Scientist: The target is a RidA family protein from Paraburkholderia.

Target sequence: MEQSMRYSALGSLTSPKTKQRDNNPTIRPKLRWLMMSGNAHLLSSKRISTSIEEQSENVWRSTIDALEKAGMTVHDIVKVTQYLKLEEHIPLYSAIRDKYLEGAMPASTLLVVPHLDPSSRLVDVEIIAAKDDLEFSTKQ

Starting minibinder: QIIIEYLEIEGGTTEEAFAEFRAALAEFREGKRALGMPDTLSDEEFEAFAREVFDLIMRKLAQ

Folding the sequences together gives this model.
Amino acid sequence: MEQSMRYSALGSLTSPKTKQRDNNPTIRPKLRWLMMSGNAHLLSSKRISTSIEEQSENVWRSTIDALEKAGMTVHDIVKVTQYLKLEEHIPLYSAIRDKYLEGAMPASTLLVVPHLDPSSRLVDVEIIAAKDDLEFSTKQ
Amino acid sequence: QIIIEYLEIEGGTTEEAFAEFRAALAEFREGKRALGMPDTLSDEEFEAFAREVFDLIMRKLAQ
């Protein structure tokens, strides 16, 4: 229960969902998922960036950090949903994202939205990642 | 604030796994909504999104 429990504390589930085993033949190995959002503008909570370059770097660095803490990499990302405030930011944001993805090809949705909260936020990135827990269960 | 939801699903049928995934996704979206983030899907759009993403996960892990 150690590693998988630490990251749900930010206002979501706090423990793994352990279900009774039953007799169904379609039993799957344990799965680990990570869902995250809202980390674009708060690195260490002291400074708020007004630059799309810096915010894009911050959000992806935070995403990498969260994946690593969950025992995952960017290659475990299944879906990226990205919200940008300004259409003209798409090329630069995308280039930064692609740098951090290191060739990973998750399903991707990008939307230009009229506002993000707080108003200084230029980008928000939501990811869902998943990994087969068999690799995780072999750790020493 | 950062919303991080981490879920371990042990065994069970595919439909049981989907039900747990859907519940976790719903909780994640409520957290986003409380923070004022974009999330205006109808109930029907949410169900379709949940199914799409779950299917993507299952295909990824079957490789």

Colleague: All the structures and binding effects here are computed predictions, not measurements.

Scientist: The first trial changes binder Phe28 to Ile and Leu56 to Lys. Phe28, in the first helix, lies against target Met35, Met36, Ser37 and Glu126; Leu56, in the second, meets target Val78.

Colleague: Predicted affinity is lower, so the start remains the template. No reliable pose emerges to show which mutation is responsible.

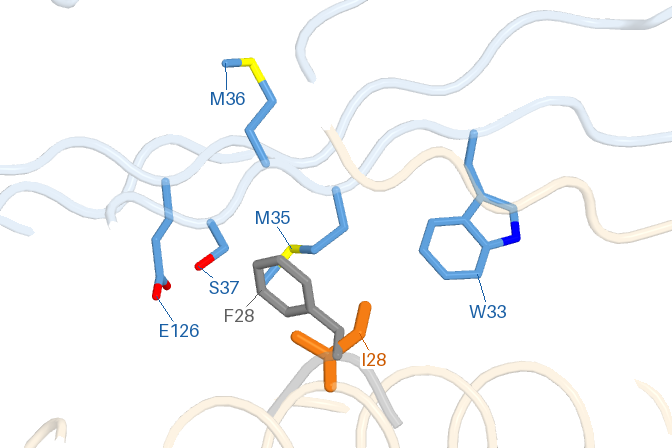
Phe28 to Ile, with the old side chain gray, the new one orange, and target residues including Met35 and Glu126 blue. Dashes in these pictures mark polar contacts in a single prediction; the text follows the consensus of the predictions, so the two can differ.

Scientist: What about Ile2 to Asn and Leu61 to Gly? Ile2, on the binder's strand, grazes target Ser37 and Gly38; Leu61, in the second helix, rests on target Leu31, Lys131 and Asp132.

Colleague: The pair scores below the template, and its placement is uncertain. Glycine may cost both packing and helix stability.

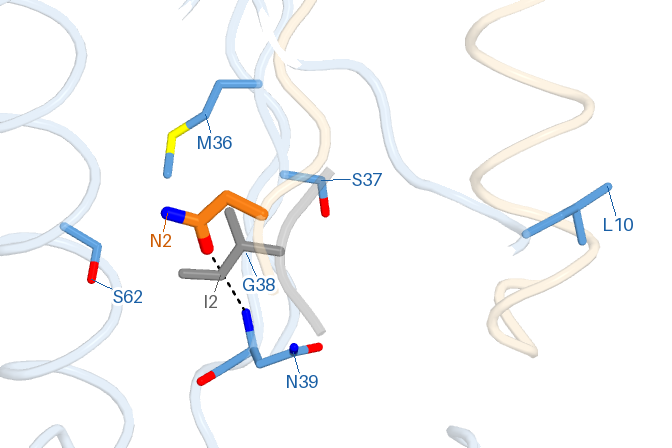
Ile2 to Asn, near target Met36, Ser37 and Gly38.

Scientist: Suppose those same two leucines become acidic: Leu56 to Glu and Leu61 to Asp.

Colleague: That is predicted to be severely damaging. There is no dependable pose, but charges probably suit the nonpolar target Val78 and Leu31 poorly.

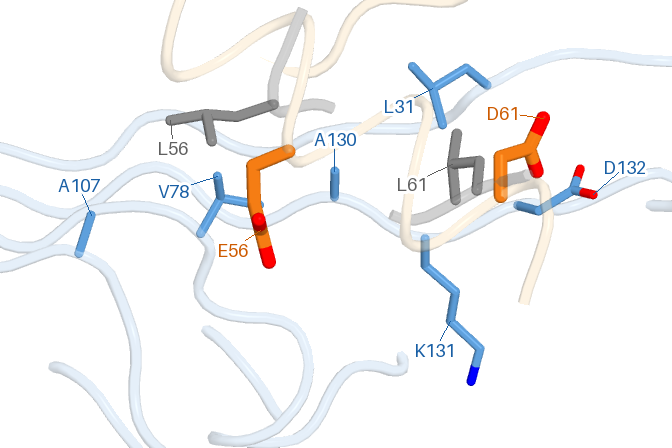
Leu56 to Glu and Leu61 to Asp, with target Leu31, Val78 and Asp132.

Scientist: Next are Ile3 to Leu and Ala17 to Arg. Ile3 shares a backbone hydrogen bond with target Ser37; Ala17, in the first helix, has no lasting target contact.

Colleague: Predicted affinity is far higher, and this becomes the template. Leu3 keeps the bond, Arg17 reaches target Leu31, and in a shifted pose binder Glu8 meets target Arg32. Arginine's long side chain may add packing, though neither mutation is tested alone.

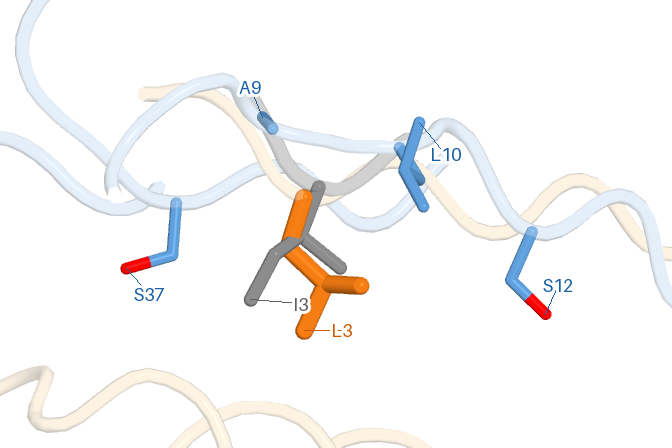
Ile3 to Leu, near target Leu10 and Ser37.

Scientist: And Glu10 to Trp with Leu61 to Lys? Loop residue Glu10 only brushes target Lys19 and Arg28, while Leu61 still covers target Leu31, Lys131 and Asp132.

Colleague: This scores below the template. Trp10 contacts target Lys30 and hydrogen-bonds to the target's Gln3 backbone, but Lys61 hardly engages and binder Lys60 leaves target Asp76. Looser packing at the helix end may outweigh the gains.

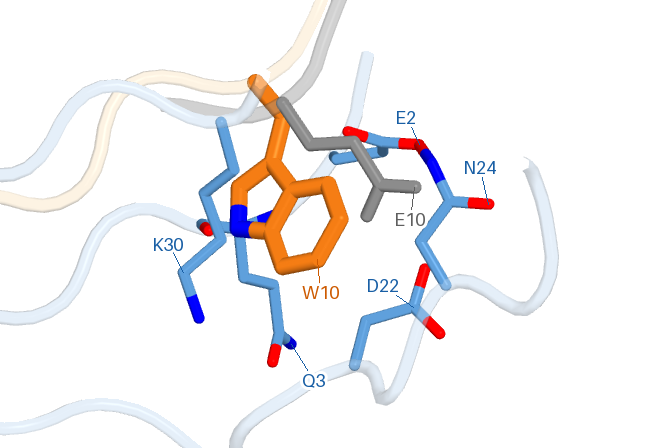
Glu10 to Trp near target Gln3 and Lys30, with the old binder overlaid on the new pose.

Scientist: How do Ile9 to Glu and Phe49 to Ile fare? Loop residue Ile9 bonds backbone to backbone with target Leu31 and touches target Trp33. Phe49, in the second helix, lies on target Lys79 and Ile128.

Colleague: Predicted affinity is much lower. Glu9 keeps those contacts, but Ile49 has no steady partner, the pose moves, and binder Gln1 loses its backbone bond to target Asn39. Isoleucine may lack the ring's reach.

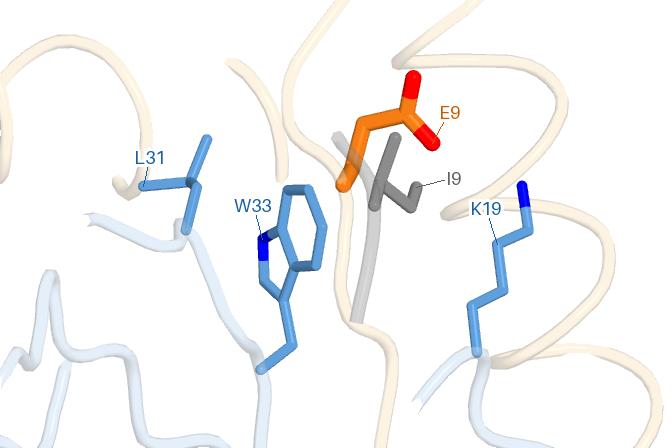
Ile9 to Glu near target Leu31 and Trp33, with the old binder overlaid on the new pose.

Scientist: On the strand, take Gln1 to Met and Ile4 to Leu. Gln1 has that bond to target Asn39, and Ile4 touches target Met36.

Colleague: Together they are predicted to be damaging. Both contacts survive, Met1 adds target Ala40, and Leu4 adds target Leu34 and Ala66. Binder Glu8 approaches target Asp133, so repulsion might contribute; otherwise the contacts don't explain the drop.

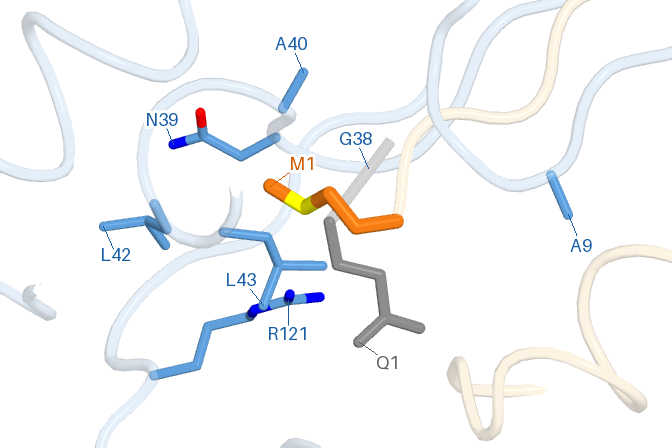
Gln1 to Met, with target Asn39 and Ala40.

Scientist: What if Gln1 to Met comes instead with Arg17 to Lys, replacing the arginine against target Leu31?

Colleague: That scores far below the template. Met1 loses the backbone bond, Lys17 makes no persistent contact, and binder Lys32 leaves target Ser37. Positive charge alone seems an inadequate substitute for arginine, although Met1 may share the cost.

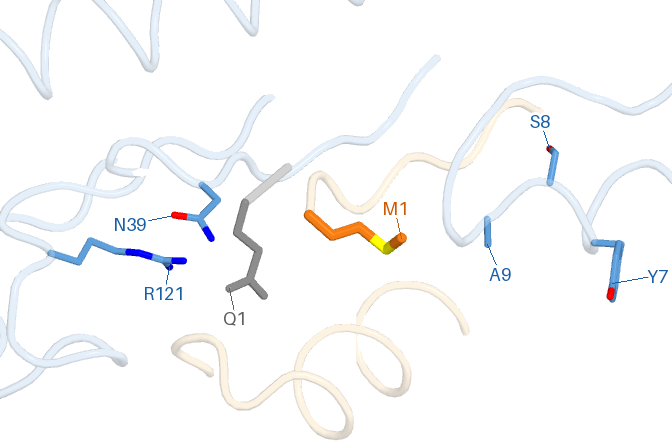
Gln1 to Met, near target Tyr7, Asn39 and Arg121.

Scientist: Now Glu5 to Ser and Ile9 to Ser. Glu5 pairs through its backbone with target Met35; Ile9 does so with target Leu31 and touches target Trp33.

Colleague: The pair is predicted to be strongly advantageous and becomes the template. Both bonds persist, and Ser9 nestles against target Leu31 and Trp33. The pose shifts, bringing binder Ile2, Glu20 and Phe21 against target Ser62, Trp33 and Ile128, respectively. Smaller side chains may let the binder settle more snugly.

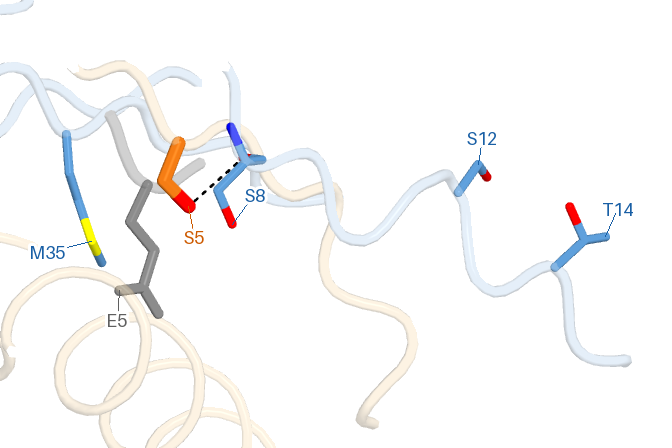
Glu5 to Ser, near target Ser12 and Met35.

Scientist: This trial combines Phe28 to Ile with Met58 to Val. Phe28 still spans target Met35, Met36, Ser37 and Glu126; Met58, in the second helix, skims target Leu31.

Colleague: Predicted affinity is far lower. Ile28 retains only target Met35, and Val58 has no stable contact. A short, branched side chain probably cannot cover the ring's broad patch.

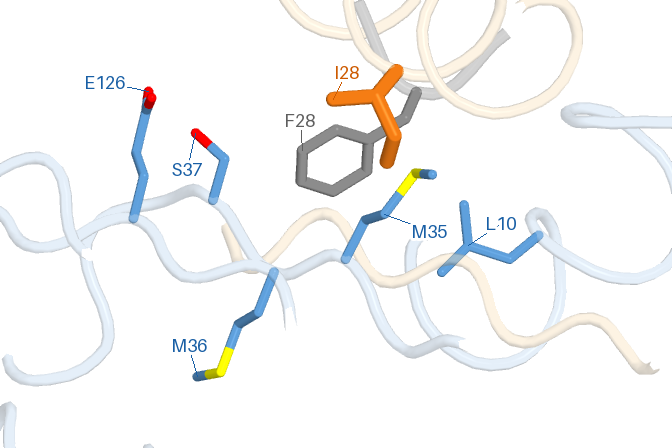
Phe28 to Ile, with target Met35, Met36, Ser37 and Glu126.

Scientist: Binder Phe49 and Val53 both sit against target Lys79 and Ile128. What happens with Phe49 to Leu and Val53 to Arg?

Colleague: The variant scores far below the template. Leu49 disengages, as isoleucine does there. Arg53 keeps its packing and hydrogen-bonds to target Thr81, but puts positive charge beside target Lys79. Repulsion and the missing ring may both matter.

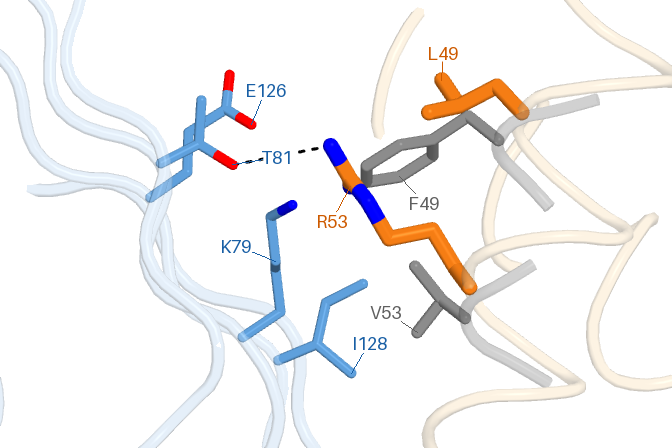
Phe49 to Leu and Val53 to Arg, with target Lys79, Thr81 and Ile128.

Scientist: Consider Met37 to Thr and Ile57 to Phe. The binder's loop residue Met37 touches target Ser37, and its helical Ile57 touches target Val78 and Ala130.

Colleague: They are predicted to be very damaging. Thr37 makes only glancing contact, while Phe57 adds target Leu31, Trp33 and Ile128. The strand slips, so binder Gln1 and Leu3 now pair with target Ser37 and Met35. The extra bulk may push the binder out of register.

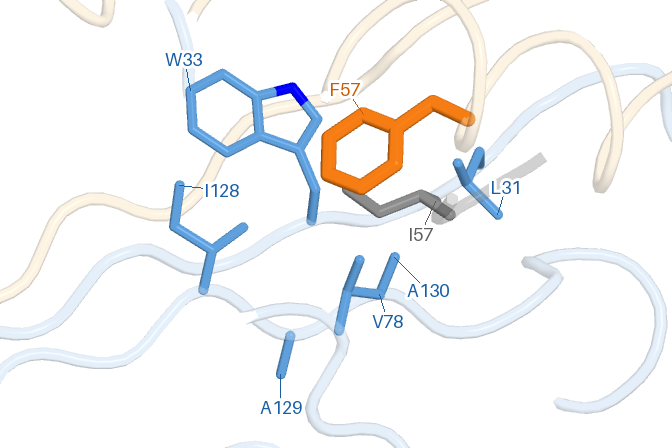
Ile57 to Phe, among target Leu31, Trp33, Val78 and Ile128.

Scientist: What about Phe21 to Leu and Phe28 to Met, both in the first helix? Phe21 contacts target Trp33, Met35 and Ile128, and Phe28 covers its usual patch.

Colleague: Much lower predicted affinity follows. Leu21 keeps only target Trp33, Met28 keeps only target Met35, and the pose changes. Being hydrophobic appears insufficient without the broad aromatic faces.

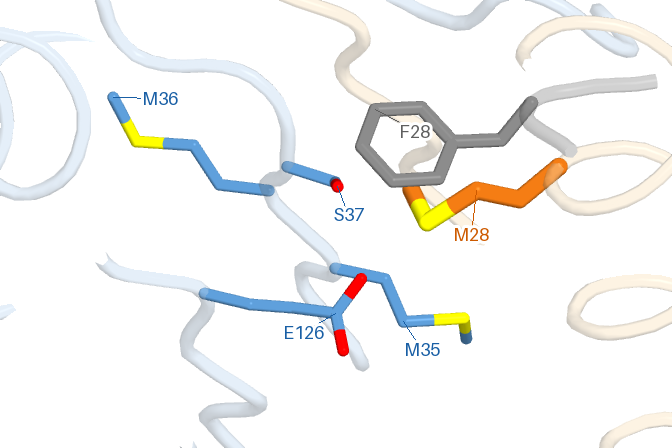
Phe28 to Met, with target Met35, Met36, Ser37 and Glu126.

Scientist: Then Ser5 to Phe and Met37 to Phe? Binder Ser5 has the backbone bond to target Met35, and binder Met37 leans on target Ser37.

Colleague: This scores above the template and replaces it. Phe5 keeps the bond and reaches target Leu10, Phe37 covers target Ser37 and Gly38, and binder Gln1 gains a hydrogen bond to target Asn39. Either ring may help by adding packing without disturbing the strand.

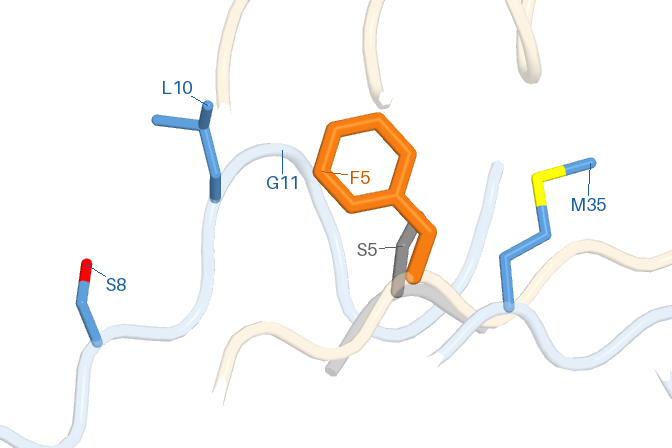
Ser5 to Phe, with target Leu10 and Met35.

Scientist: Next, Leu3 to Ile accompanies Phe28 to Ile. Leu3 touches target Leu10 and pairs with target Ser37; Phe28's partners are unchanged.

Colleague: The combination is predicted to be heavily damaging. No trustworthy pose is available, but the result fits the other trials that remove Phe28. Reverting position 3 may also contribute.

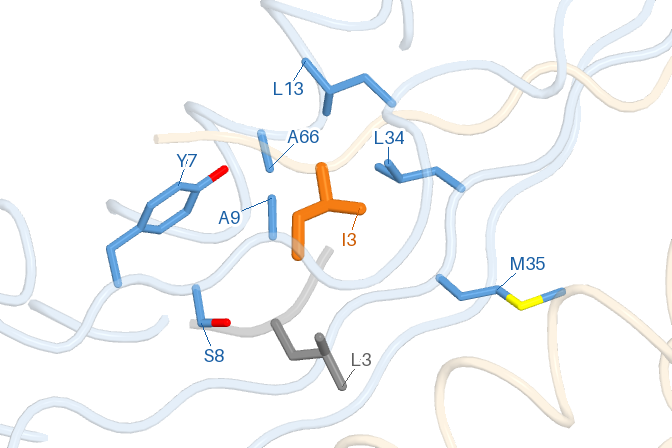
Leu3 to Ile near target Ala9, Leu34 and Met35, with the variant overlaid on the earlier pose.

Scientist: And Gln1 to Asp with Tyr6 to Asp? Gln1 touches target Arg6 and bonds to target Asn39. Strand residue Tyr6 lies among target Leu13, Thr14, Leu34, Ala70 and Arg32, hydrogen-bonding to the last.

Colleague: Predicted affinity is far lower, with the pose unresolved. Aspartate probably cannot replace tyrosine's extensive packing, and its charge would be costly in that partly nonpolar site.

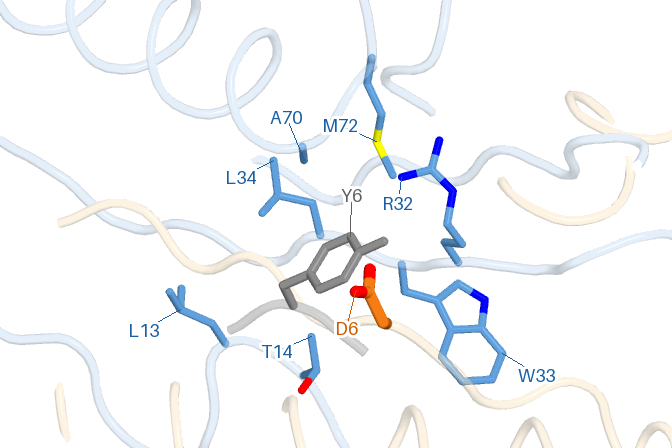
Tyr6 to Asp near target Arg32, Leu34 and Ala70, with the variant overlaid on the earlier pose.

Scientist: How about Gln1 to Asn, at that same site, with Ser9 to Gly, removing the side chain against target Leu31 and Trp33?

Colleague: They are predicted to be tolerated, scoring about level, and the template stays. Both positions lose packing but keep their backbone bonds, which suggests those bonds matter more here.

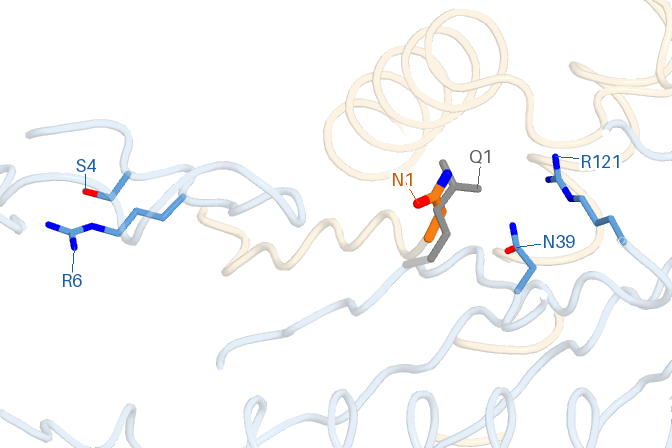
Gln1 to Asn, with target Arg6 and Asn39.

Scientist: Take Ile2 to Ala and Leu35 to Asn. Ile2 now rests on target Met36; binder Leu35, in the first helix, has no regular target contact.

Colleague: This scores below the template. Ala2 scarcely reaches the target, Asn35 stays unengaged, and binder Gly36 loses its backbone hydrogen bond to target Arg121. Thinner strand packing or a disturbed loop could be responsible.

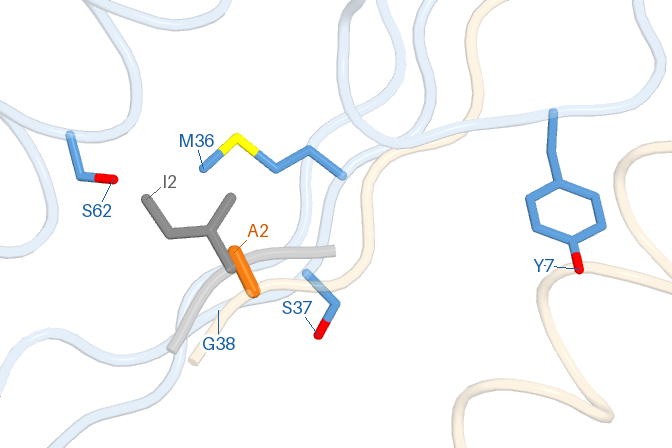
Ile2 to Ala, near target Met36, Ser37 and Gly38.

Scientist: What of Phe37 to Tyr and Ile57 to Arg? Phe37 covers target Ser37 and Gly38, and Ile57 meets target Val78 and Ala130.

Colleague: Predicted affinity is lower. Tyr37 trades target Gly38 for Arg121, while Arg57 adds target Trp33 and a salt bridge to target Asp132. However, the pose shifts and binder Ser9 and Glu20 leave target Trp33, which may outweigh those additions.

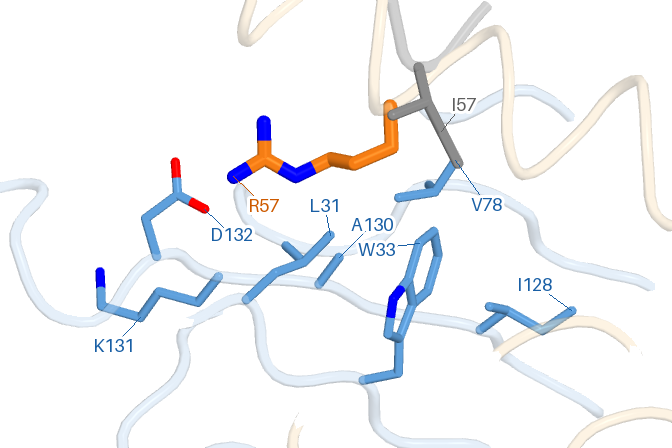
Ile57 to Arg, with target Trp33, Val78, Ala130 and Asp132.

Scientist: Which design ranks best overall?

Colleague: The one carrying Ile3 to Leu, Glu5 to Phe, Ile9 to Ser, Ala17 to Arg and Met37 to Phe. Its predicted affinity is far higher than the start's, and its interface is confidently modelled.

Final sequence: QILIFYLESEGGTTEERFAEFRAALAEFREGKRALGFPDTLSDEEFEAFAREVFDLIMRKLAQ

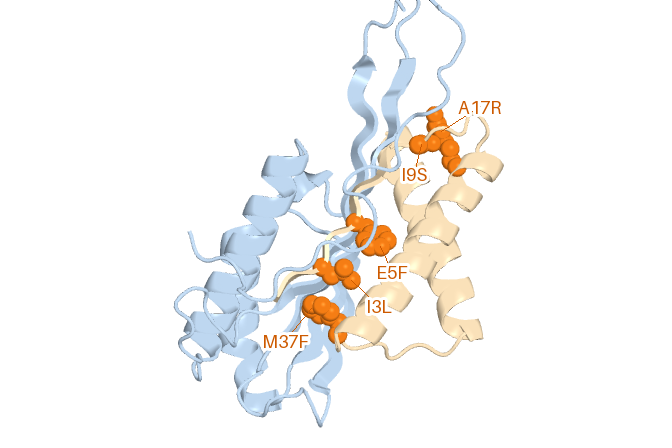
The final complex, with the target pale blue, the binder pale orange and side chains that differ from the start as orange spheres.

Scientist: So what does this target want from a binder?

Colleague: The predictions favor a binder whose backbone at positions 1, 3, 5, 7 and 9 pairs with target Asn39, Ser37, Met35, Trp33 and Leu31. Aromatic side chains appear to carry the packing: Tyr6 by target Arg32 and Leu34, Phe21 and Phe28 around target Met35, and Phe49 on target Lys79 and Ile128. Nonpolar Val53, Leu56, Ile57 and Leu61 complete the binder's second helix face.

Since mutations come in pairs, individual preferences are inferences, but the favored binder also has Ile2, Leu3, Arg17, a small residue at 9, and phenylalanine at 5 and 37. The predictions argue against shrinking the aromatic anchors, putting charges on that nonpolar helix face, or gaining contacts through bulk that displaces the strand.